# Designing an antibody Fv against a Cytophagales anti-anti-sigma factor

Target, an anti-anti-sigma factor from Cytophagales: MTHTIQKHEQYALVNIHESAFDDAMATELETVARGLFREGFHNLILNFATATSITSAGISILKKINMLCSRELGLMVLVSDNDDFVDLLIDGKIRDVTILPSVEEGIDAVFMNDLENEFSAESDDFNDDDMDEDGYTQSEKP

Starting Fv, with heavy (H:) and light (L:) chains each numbered sequentially: VH: QVQLKESGPGILQPSQTLSLTCSFSGFSLSTKKIRASWIRQPSGKGLEWLAHISRKDYEYYNPSLKSRLKISKDTSNNQVFLKITSVDTADTATYYCVQIVKSYWGQGTSVTVSS VL: DIVLTQSPGSLAVSLGQRATISCRASESLSPILPHFFHWYQQKPGQPPKLLIYRASTRESGIPDRFSGSGSRTDFTLTINPVEADDVATYYCQQIRRFIMTFGAGTKLEIK

Predicted complex (target, then binder):
Amino acid sequence: MTHTIQKHEQYALVNIHESAFDDAMATELETVARGLFREGFHNLILNFATATSITSAGISILKKINMLCSRELGLMVLVSDNDDFVDLLIDGKIRDVTILPSVEEGIDAVFMNDLENEFSAESDDFNDDDMDEDGYTQSEKP
Amino acid sequence: QVQLKESGPGILQPSQTLSLTCSFSGFSLSTKKIRASWIRQPSGKGLEWLAHISRKDYEYYNPSLKSRLKISKDTSNNQVFLKITSVDTADTATYYCVQIVKSYWGQGTSVTVSS
Amino acid sequence: DIVLTQSPGSLAVSLGQRATISCRASESLSPILPHFFHWYQQKPGQPPKLLIYRASTRESGIPDRFSGSGSRTDFTLTINPVEADDVATYYCQQIRRFIMTFGAGTKLEIK
């Protein structure tokens, strides 16, 4: 998988330079994401800069990464300005996923999510053992 | 409900380090989730944000002051701290700790840097 | 840094009339995520008090005669009708990417 990683204090940006996101790339992305989680990242921006297709294994890995980010009150952002590819992501039915057309909007979404978590005294004051009642934050689109 | 109270030295001389403490009370708080901003206001003037420490321990600083600022927290004692190095008379202000946007402001602590 | 320019610096309004306070951001705030903009009221000898968050949502306990509007670069606080209790200084604030800036303030007085 041709990719670059930019690490910032609050998020990691993974730029993916593949036109077809296949099963082998899904496995590699999982390895990359788990490494970033071990480094303490909870917000991941996955930029599908040139992607036009994704396999069902690709969607399954995105579901897993989305769940792992959400457990830490973080955000997984999927970036694509390709409408057909965005339709494939939407069709994947990833729970509460954030899909945005640019990296700059993805960065804003990450900080908006973190800011909303700073306001939400109730969700954090009691327990974060399993993200139980409502791990969802009111971050952006319906 | 969370209550915040600032404490500080009152009076400093130039070149000293200003140390401020924000103490949280109201035990509905999780000690893991302490977060606050520091905002200052010189007498008769506007508001200036200084720093924020997040529930995830991220530190954010006013870029124009960043080299002089250090924010930290002590979760076991429900406290947030701010240090400002190399103070001068321009640092004379009321200092507020704030749990941002939720309108939980402390009453402020006055700091005078006397030349 | 995003500079917030408030206007006017001071405003004198008759009781029962409308007060309008403008705040302009030096850069466009996100067109998709417009909610990093807030309004505060500060009375003498008191800390600031949140009035409006996310440009247009009133904080709990704030009367509906306070309203906020705007997006991108141009934001407005409206007080209608103005009451004697509204004598205060009003500040706009933006918090894009946790870098917080305030407007210089607008002092509201009763004519």
């Amino acid at each position: 998988m041709t990719h670059t990683i930019q690490k910032h204090e609050q998020y990691a940006l993974v730029n993916i330079h593949e036109s077809a996101f296949d099963d082998a790339m899904a496995t590699e992305l999982e390895t990359v994401a788990r490494g970033l989680f071990r480094e303490g990242f909870h917000n991941l921006i996955l930029n599908f800069a040139t992607a036009t297709s994704i396999t069902s294994a690709g969607i399954s890995i995105l579901k897993k990464i989305n769940m792992l980010c959400s457990r830490e009150l973080g955000l997984m952002v999927l970036v694509s300005d390709n409408d057909d590819f965005v339709d494939l992501l939407i069709d994947g039915k990833i729970r509460d996923v954030t899909i945005l057309p640019s990296v700059e909007e993805g960065i804003d979404a990450v900080f908006m999510n973190d800011l909303e978590n700073e306001f939400s005294a109730e969700s954090d004051d009691f327990n974060d053992d399993d993200m139980d009642e409502d791990g969802y934050t009111q971050s952006e689109k319906p | 409900q969370v209550q915040l109270k600032e404490s500080g030295p009152g009076i400093l001389q130039p070149s000293q380090t200003l140390s401020l403490t924000c103490s949280f009370s109201g035990f509905s708080l999780s000690t893991k989730k302490i977060r606050a901003s520091w905002i200052r206001q010189p007498s008769g003037k506007g508001l200036e944000w200084l720093a924020h420490i997040s529930r995830k321990d991220y530190e954010y600083y006013n870029p124009s002051l960043k080299s002089r600022l250090k924010i930290s927290k002590d979760t076991s004692n429900n406290q947030v701290f701010l240090k400002i190095t190399s103070v001068d008379t321009a640092d004379t202000a009321t200092y507020y700790c704030v749990q941002i946007v939720k309108s939980y402001w402390g009453q402020g602590t006055s700091v005078t840097v006397s030349s | 840094d995003i500079v917030l320019t408030q206007s006017p610096g001071s405003l004198a309004v008759s009781l029962g009339q409308r007060a309008t306070i403008s705040c302009r951001a030096s850069e466009s705030l996100s067109p998709i995520l417009p909610h990093f903009f807030h309004w505060y009221q500060q009375k003498p000898g008191q800390p600031p008090k949140l009035l409006i968050y996310r440009a247009s949502t009133r904080e709990s306990g704030i009367p509906d005669r306070f309203s906020g509007s705007g997006s991108r670069t141009d934001f407005t606080l409206t007080i209608n009708p103005v009451e004697a209790d509204d004598v205060a200084t009003y500040y706009c604030q933006q918090i894009r990417r946790f870098i917080m800036t305030f407007g210089a303030g607008t002092k509201l007085e009763i004519k």

All structures and binding outcomes here were predicted by computation, not measured.

## The light-chain loops and the heavy-chain rim

Trial 1 changed F to H at position L:36. With this edit, the binder was predicted to bind more avidly, and it became the incumbent. Histidine kept the packing on target M112 and L115 (unprefixed residues are always the target's), reached F119 and hydrogen-bonded to E116. Elsewhere, H:Y60 gained a hydrogen bond to Q10. A polar ring plausibly suited this border between hydrophobic and acidic side chains.

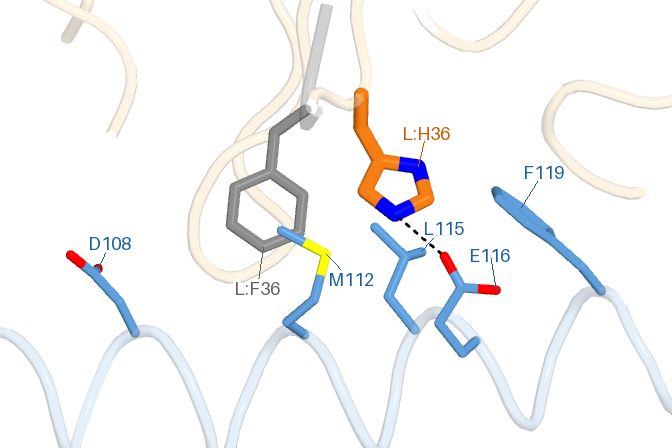
F to H at position L:36, with the old side chain gray, the new one orange, and target residues including M112, L115, E116 and F119 blue. Throughout, dashed lines are the polar contacts of just the one model drawn; the text goes by what most predictions agree on, which may be fewer bonds.

Trial 2 combined F to P at position H:27, K to R at H:33 and I to N at L:95. In the modeled complex, this was a strongly affinity-reducing change. No reliable pose emerged, so the new contacts were unknown. Polar asparagine may have spoiled the packing of L:I95 against L115, or proline may have distorted CDR-H1.

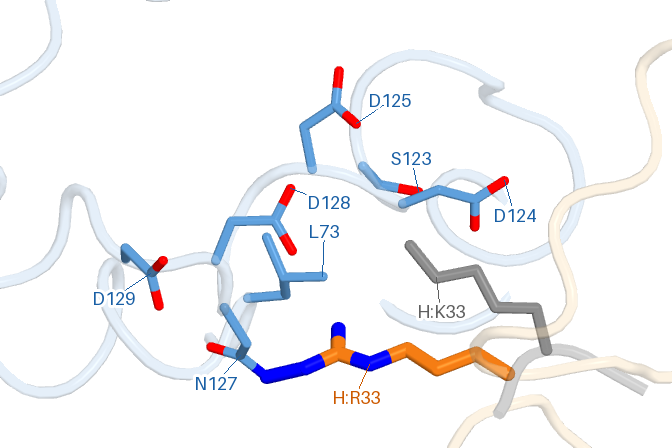
K to R at position H:33, with target D124, D125 and D128.

Trial 3 changed F to S at position H:27, Y to E at H:58 and K to L at H:102. The variant was predicted to perform on par with the incumbent and was not kept. H:Y58 had hydrogen-bonded to the E9 backbone and rested against E9, Q10 and H42. Glutamate kept only the E9 packing and sat near the like-charged D114. Neither other new residue made steady contact, and the contacts did not explain why these losses were tolerated.

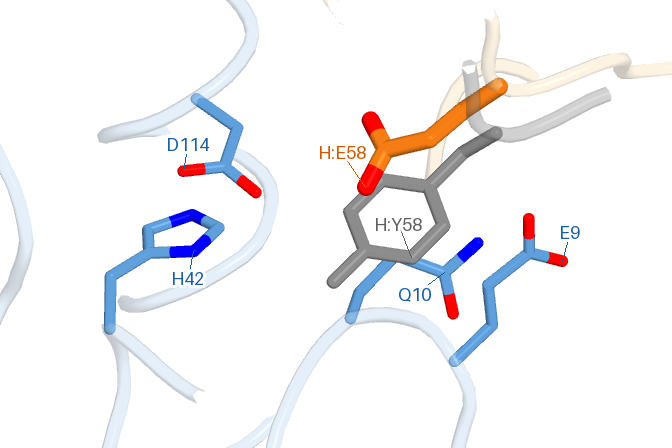
Y to E at position H:58, with target E9, Q10, H42 and D114.

Trial 4 changed S to A at position H:30, I to L at H:53 and K to N at H:56. With these edits, the binder was expected to bind much as before, so the incumbent stayed. H:30 lost a glancing contact with D125, and H:53 still only brushed E118. H:56 gave up its hydrogen bond to the E72 backbone and most of its contact with H42, suggesting that this rim contributed little.

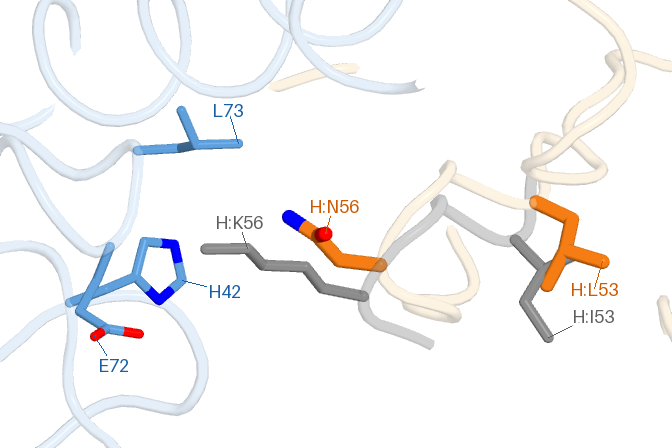
K to N at position H:56 and I to L at H:53, with target H42, E72 and L73.

## CDR-L3 and the helical face from D108 to E118

Trial 5 changed R to K at position L:96. This was computed to reduce affinity and was dropped. Arginine had formed a salt bridge with D108, which lysine scarcely reached. Since both are positive, the difference probably lay in arginine's longer reach and its broad guanidinium group, which pairs well with a carboxylate.

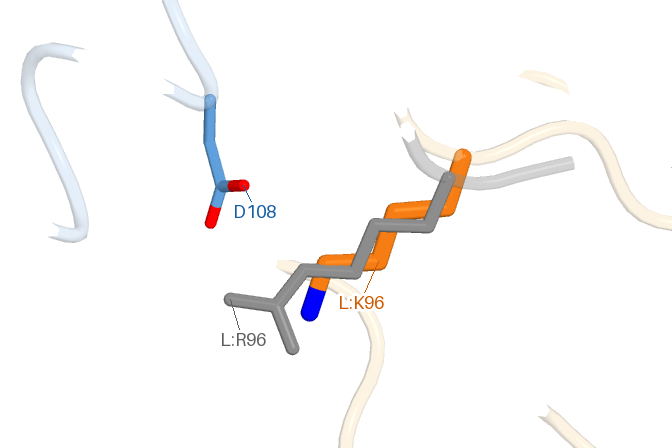
R to K at position L:96, with target D108.

Trial 6 changed R to W at position H:55, K to Y at H:102 and F to Y at L:98. The variant was predicted to outperform the incumbent, and all three edits were carried forward. L:Y98 preserved the ring's packing on F111, D114, L115 and E118, while adding hydrogen bonds to E118 and the backbones of D114 and L115. H:W55 kept the contacts with E118 and traded a hydrogen bond to the N117 backbone for packing on L73, N117 and A121. H:Y102 made no lasting contact. Either the hydroxyl at L:98 or the broad indole at H:55 could have helped.

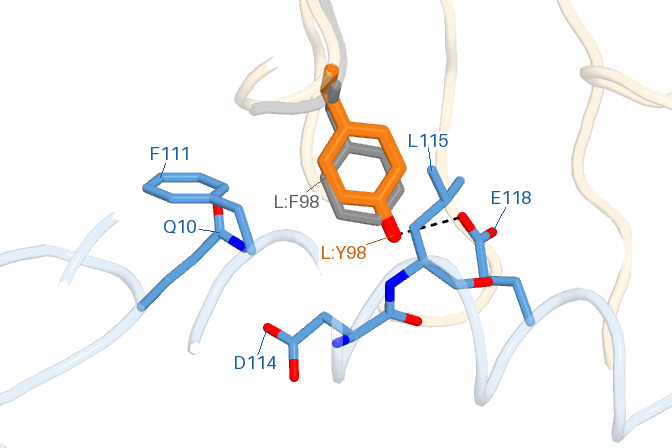
F to Y at position L:98, with target F111, D114, L115 and E118.

Trial 7 changed I to Y at position H:53, Q to N at H:99 and Y to R at L:98. With these edits, the binder was predicted to bind far less avidly, and it could not be placed with confidence. Both heavy-chain residues had only grazed the target, making the lost L:98 ring a reasonable suspect. Despite the nearby acids, arginine may have been a poor partner for F111 and L115.

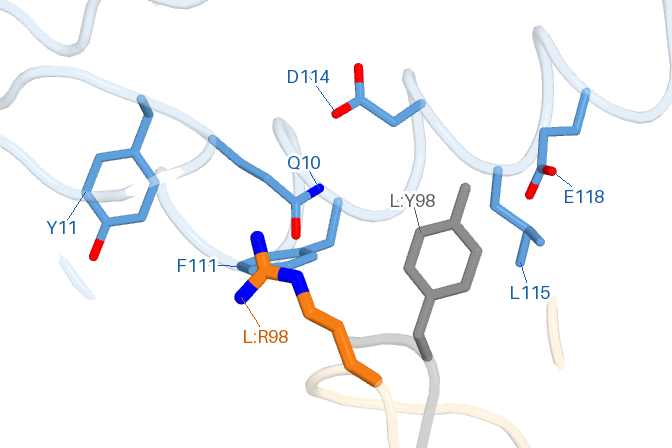
Y to R at position L:98, laid onto the earlier design's pose, with target F111, D114, L115 and E118.

Trial 8 changed L to F at position H:29, R to H at H:35 and Y to F at L:98. The set was modeled as sharply affinity-reducing, again without a trustworthy pose. Previously, H:L29 had leaned on F126, and H:R35 had contacted E118 and A121 and hydrogen-bonded to the E118 backbone. Phenylalanine at L:98 had been accommodated earlier, so the missing hydroxyl alone seemed an incomplete explanation.

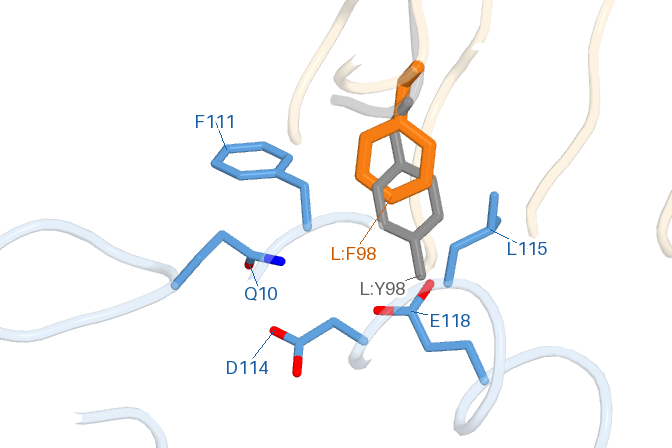
Y to F at position L:98, with target F111, D114, L115 and E118.

## CDR-H1 and the light-chain loops along the acidic stretch

Trial 9 changed K to R at position H:33, P to L at L:34 and H to K at L:35. The variant performed better than the incumbent in the prediction and replaced it. Where lysine had merely skimmed A121, H:R33 packed on A121 and D125, hydrogen-bonded to the A121 backbone and formed a salt bridge with D125. L:K35 turned a faint M112 contact into packing on M112 and E116, while L:L34 had no steady partner. Both new basic residues plausibly suited this acidic surface. The same arginine had appeared in trial 2, which pointed to its companion edits or the earlier background as the trouble there.

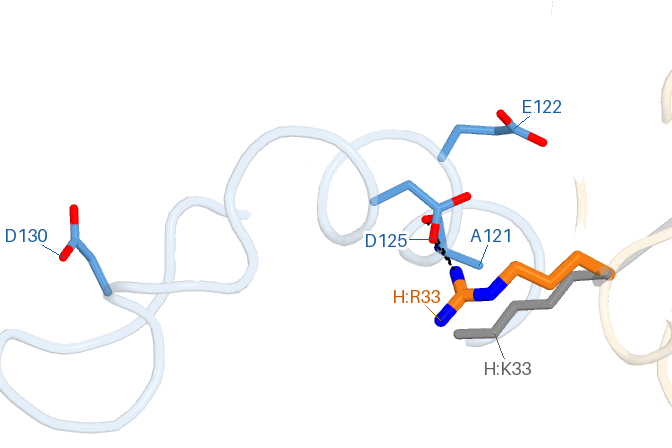
K to R at position H:33, with target A121, E122 and D125.

Trial 10 changed R to Q at position H:33, I to L at H:100 and Y to V at L:98. With these edits, the binder was expected to bind less avidly. Glutamine lost the hold on A121 and D125, and valine retained just a trace of contact with F111. The pose shifted. H:L100 kept F119 and added E122, and H:R35 gained a salt bridge with E118, but these apparently did not compensate.

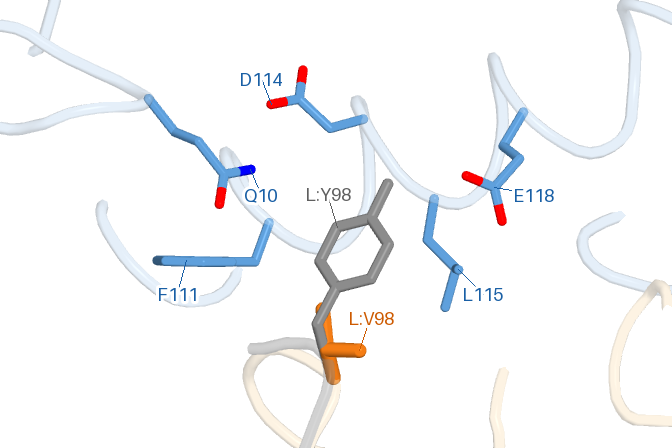
Y to V at position L:98, with target F111, D114, L115 and E118.

Trial 11 changed R to N at position H:33, Y to A at H:58 and Y to T at L:98. Together, these greatly reduced the computed affinity. Neither new heavy-chain residue kept steady contact, and threonine reached only F111. The binder moved, and H:W55 lost its N117 packing and its backbone hydrogen bond to E118. The smaller side chains probably left too much of the surface unengaged.

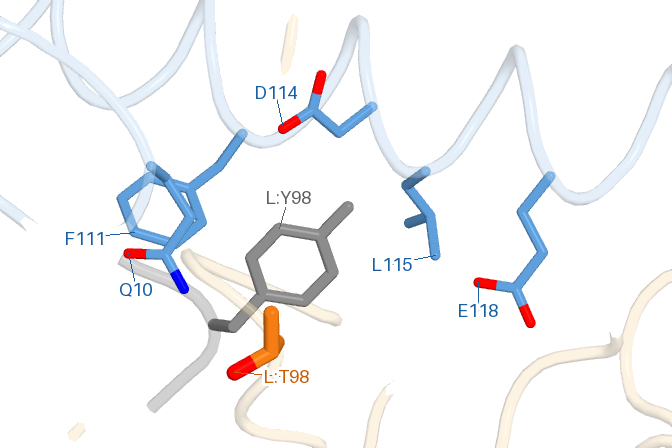
Y to T at position L:98, with target F111, D114, L115 and E118.

Trial 12 changed R to K at position H:33, Y to F at H:58 and L to W at L:33. The variant was predicted to perform far worse than the incumbent. Tryptophan extended leucine's D108 contact with a hydrogen bond and also covered F111, M112 and L115. However, H:K33 kept only the A121 packing, and H:F58 left E9 and Q10 for H42. H:R35 and H:Y60 also lost hydrogen bonds. The polar losses may have outweighed the added packing, or the bulky indole may have disturbed the fit.

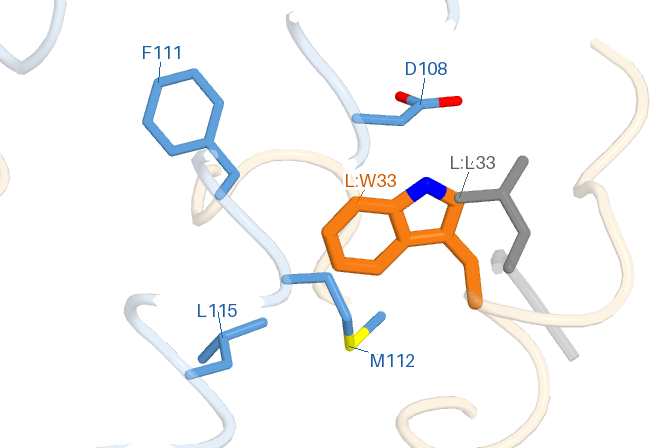
L to W at position L:33, with target D108, F111, M112 and L115.

Trial 13 changed R to G at position H:35, H to F at L:36 and Y to W at L:98. With these edits, the binder was predicted to bind about as before, and the incumbent stayed. Both new rings kept the earlier packing but lost the hydrogen bonds, and glycine gave up a salt bridge with E122 and nearly all contact with E118. In the shifted pose, H:V2 met F119, while H:R33 gained L73 packing and a backbone hydrogen bond with F119. These gains may have offset the losses.

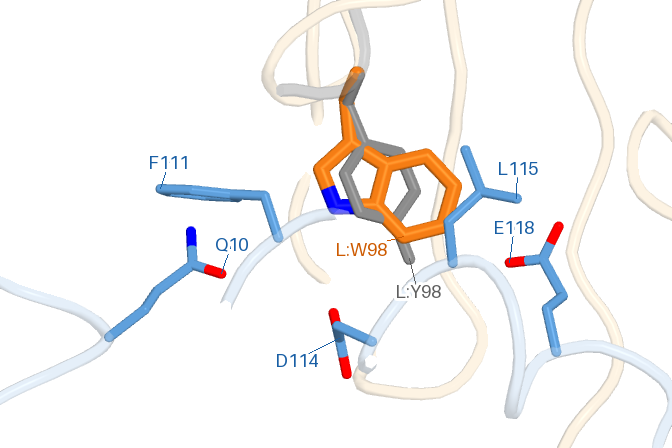
Y to W at position L:98, with target F111, D114, L115 and E118.

Trial 14 changed R to K at position H:33, I to V at L:95 and R to H at L:96. In the modeled complex, this was a strongly affinity-reducing change. Valine still lay against L115, but H:K33 had no stable contact, and L:H96 offered D108 a hydrogen bond in place of a salt bridge. The pose moved, and H:W55 lost its backbone hydrogen bond to E118. Removing salt bridges at two distant points probably loosened the whole grip.

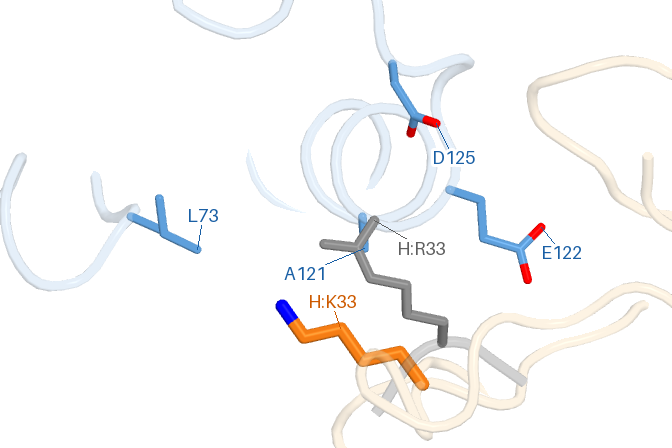
R to K at position H:33, with target A121, E122 and D125.

## The whole interface

The best design came from trial 9 and carried the edits of trials 1, 6 and 9. It was predicted to bind far better than the start, with a confidently modeled interface.

Final sequence: VH: QVQLKESGPGILQPSQTLSLTCSFSGFSLSTKRIRASWIRQPSGKGLEWLAHISWKDYEYYNPSLKSRLKISKDTSNNQVFLKITSVDTADTATYYCVQIVYSYWGQGTSVTVSS VL: DIVLTQSPGSLAVSLGQRATISCRASESLSPILLKHFHWYQQKPGQPPKLLIYRASTRESGIPDRFSGSGSRTDFTLTINPVEADDVATYYCQQIRRYIMTFGAGTKLEIK

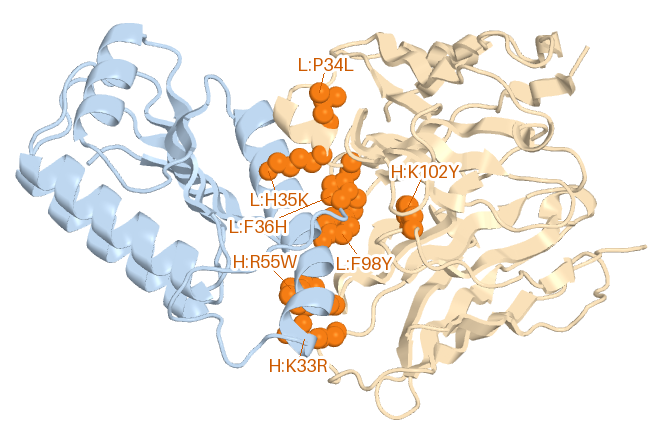
The final complex, with the target pale blue, the binder pale orange and side chains that differ from the start as orange spheres.

The predictions favored a binder that covered the hydrophobic helical residues F111, M112, L115 and F119 while pairing with the surrounding acids. Arginine was preferred at L:96, facing D108, and probably at H:33, facing D125, although that position was never edited alone. The unedited L:R97 and L:R54 supplied further salt bridges.

At the center, the predictions favored an aromatic ring at L:98, with tyrosine adding hydrogen bonds. Histidine improved on phenylalanine at L:36 when tested alone, while H:W55 and L:K35 arrived within favorable combinations. Aliphatic side chains at L:95, H:100 and H:101 covered L115 and F119. The rim at H:30 and H:56 appeared tolerant.

The predictions argued against treating lysine as equivalent to arginine at L:96 or H:33, and against assuming that extra bulk would repay lost polar contacts. Every variant without an aromatic ring at L:98 was also predicted to bind worse, though each carried other edits.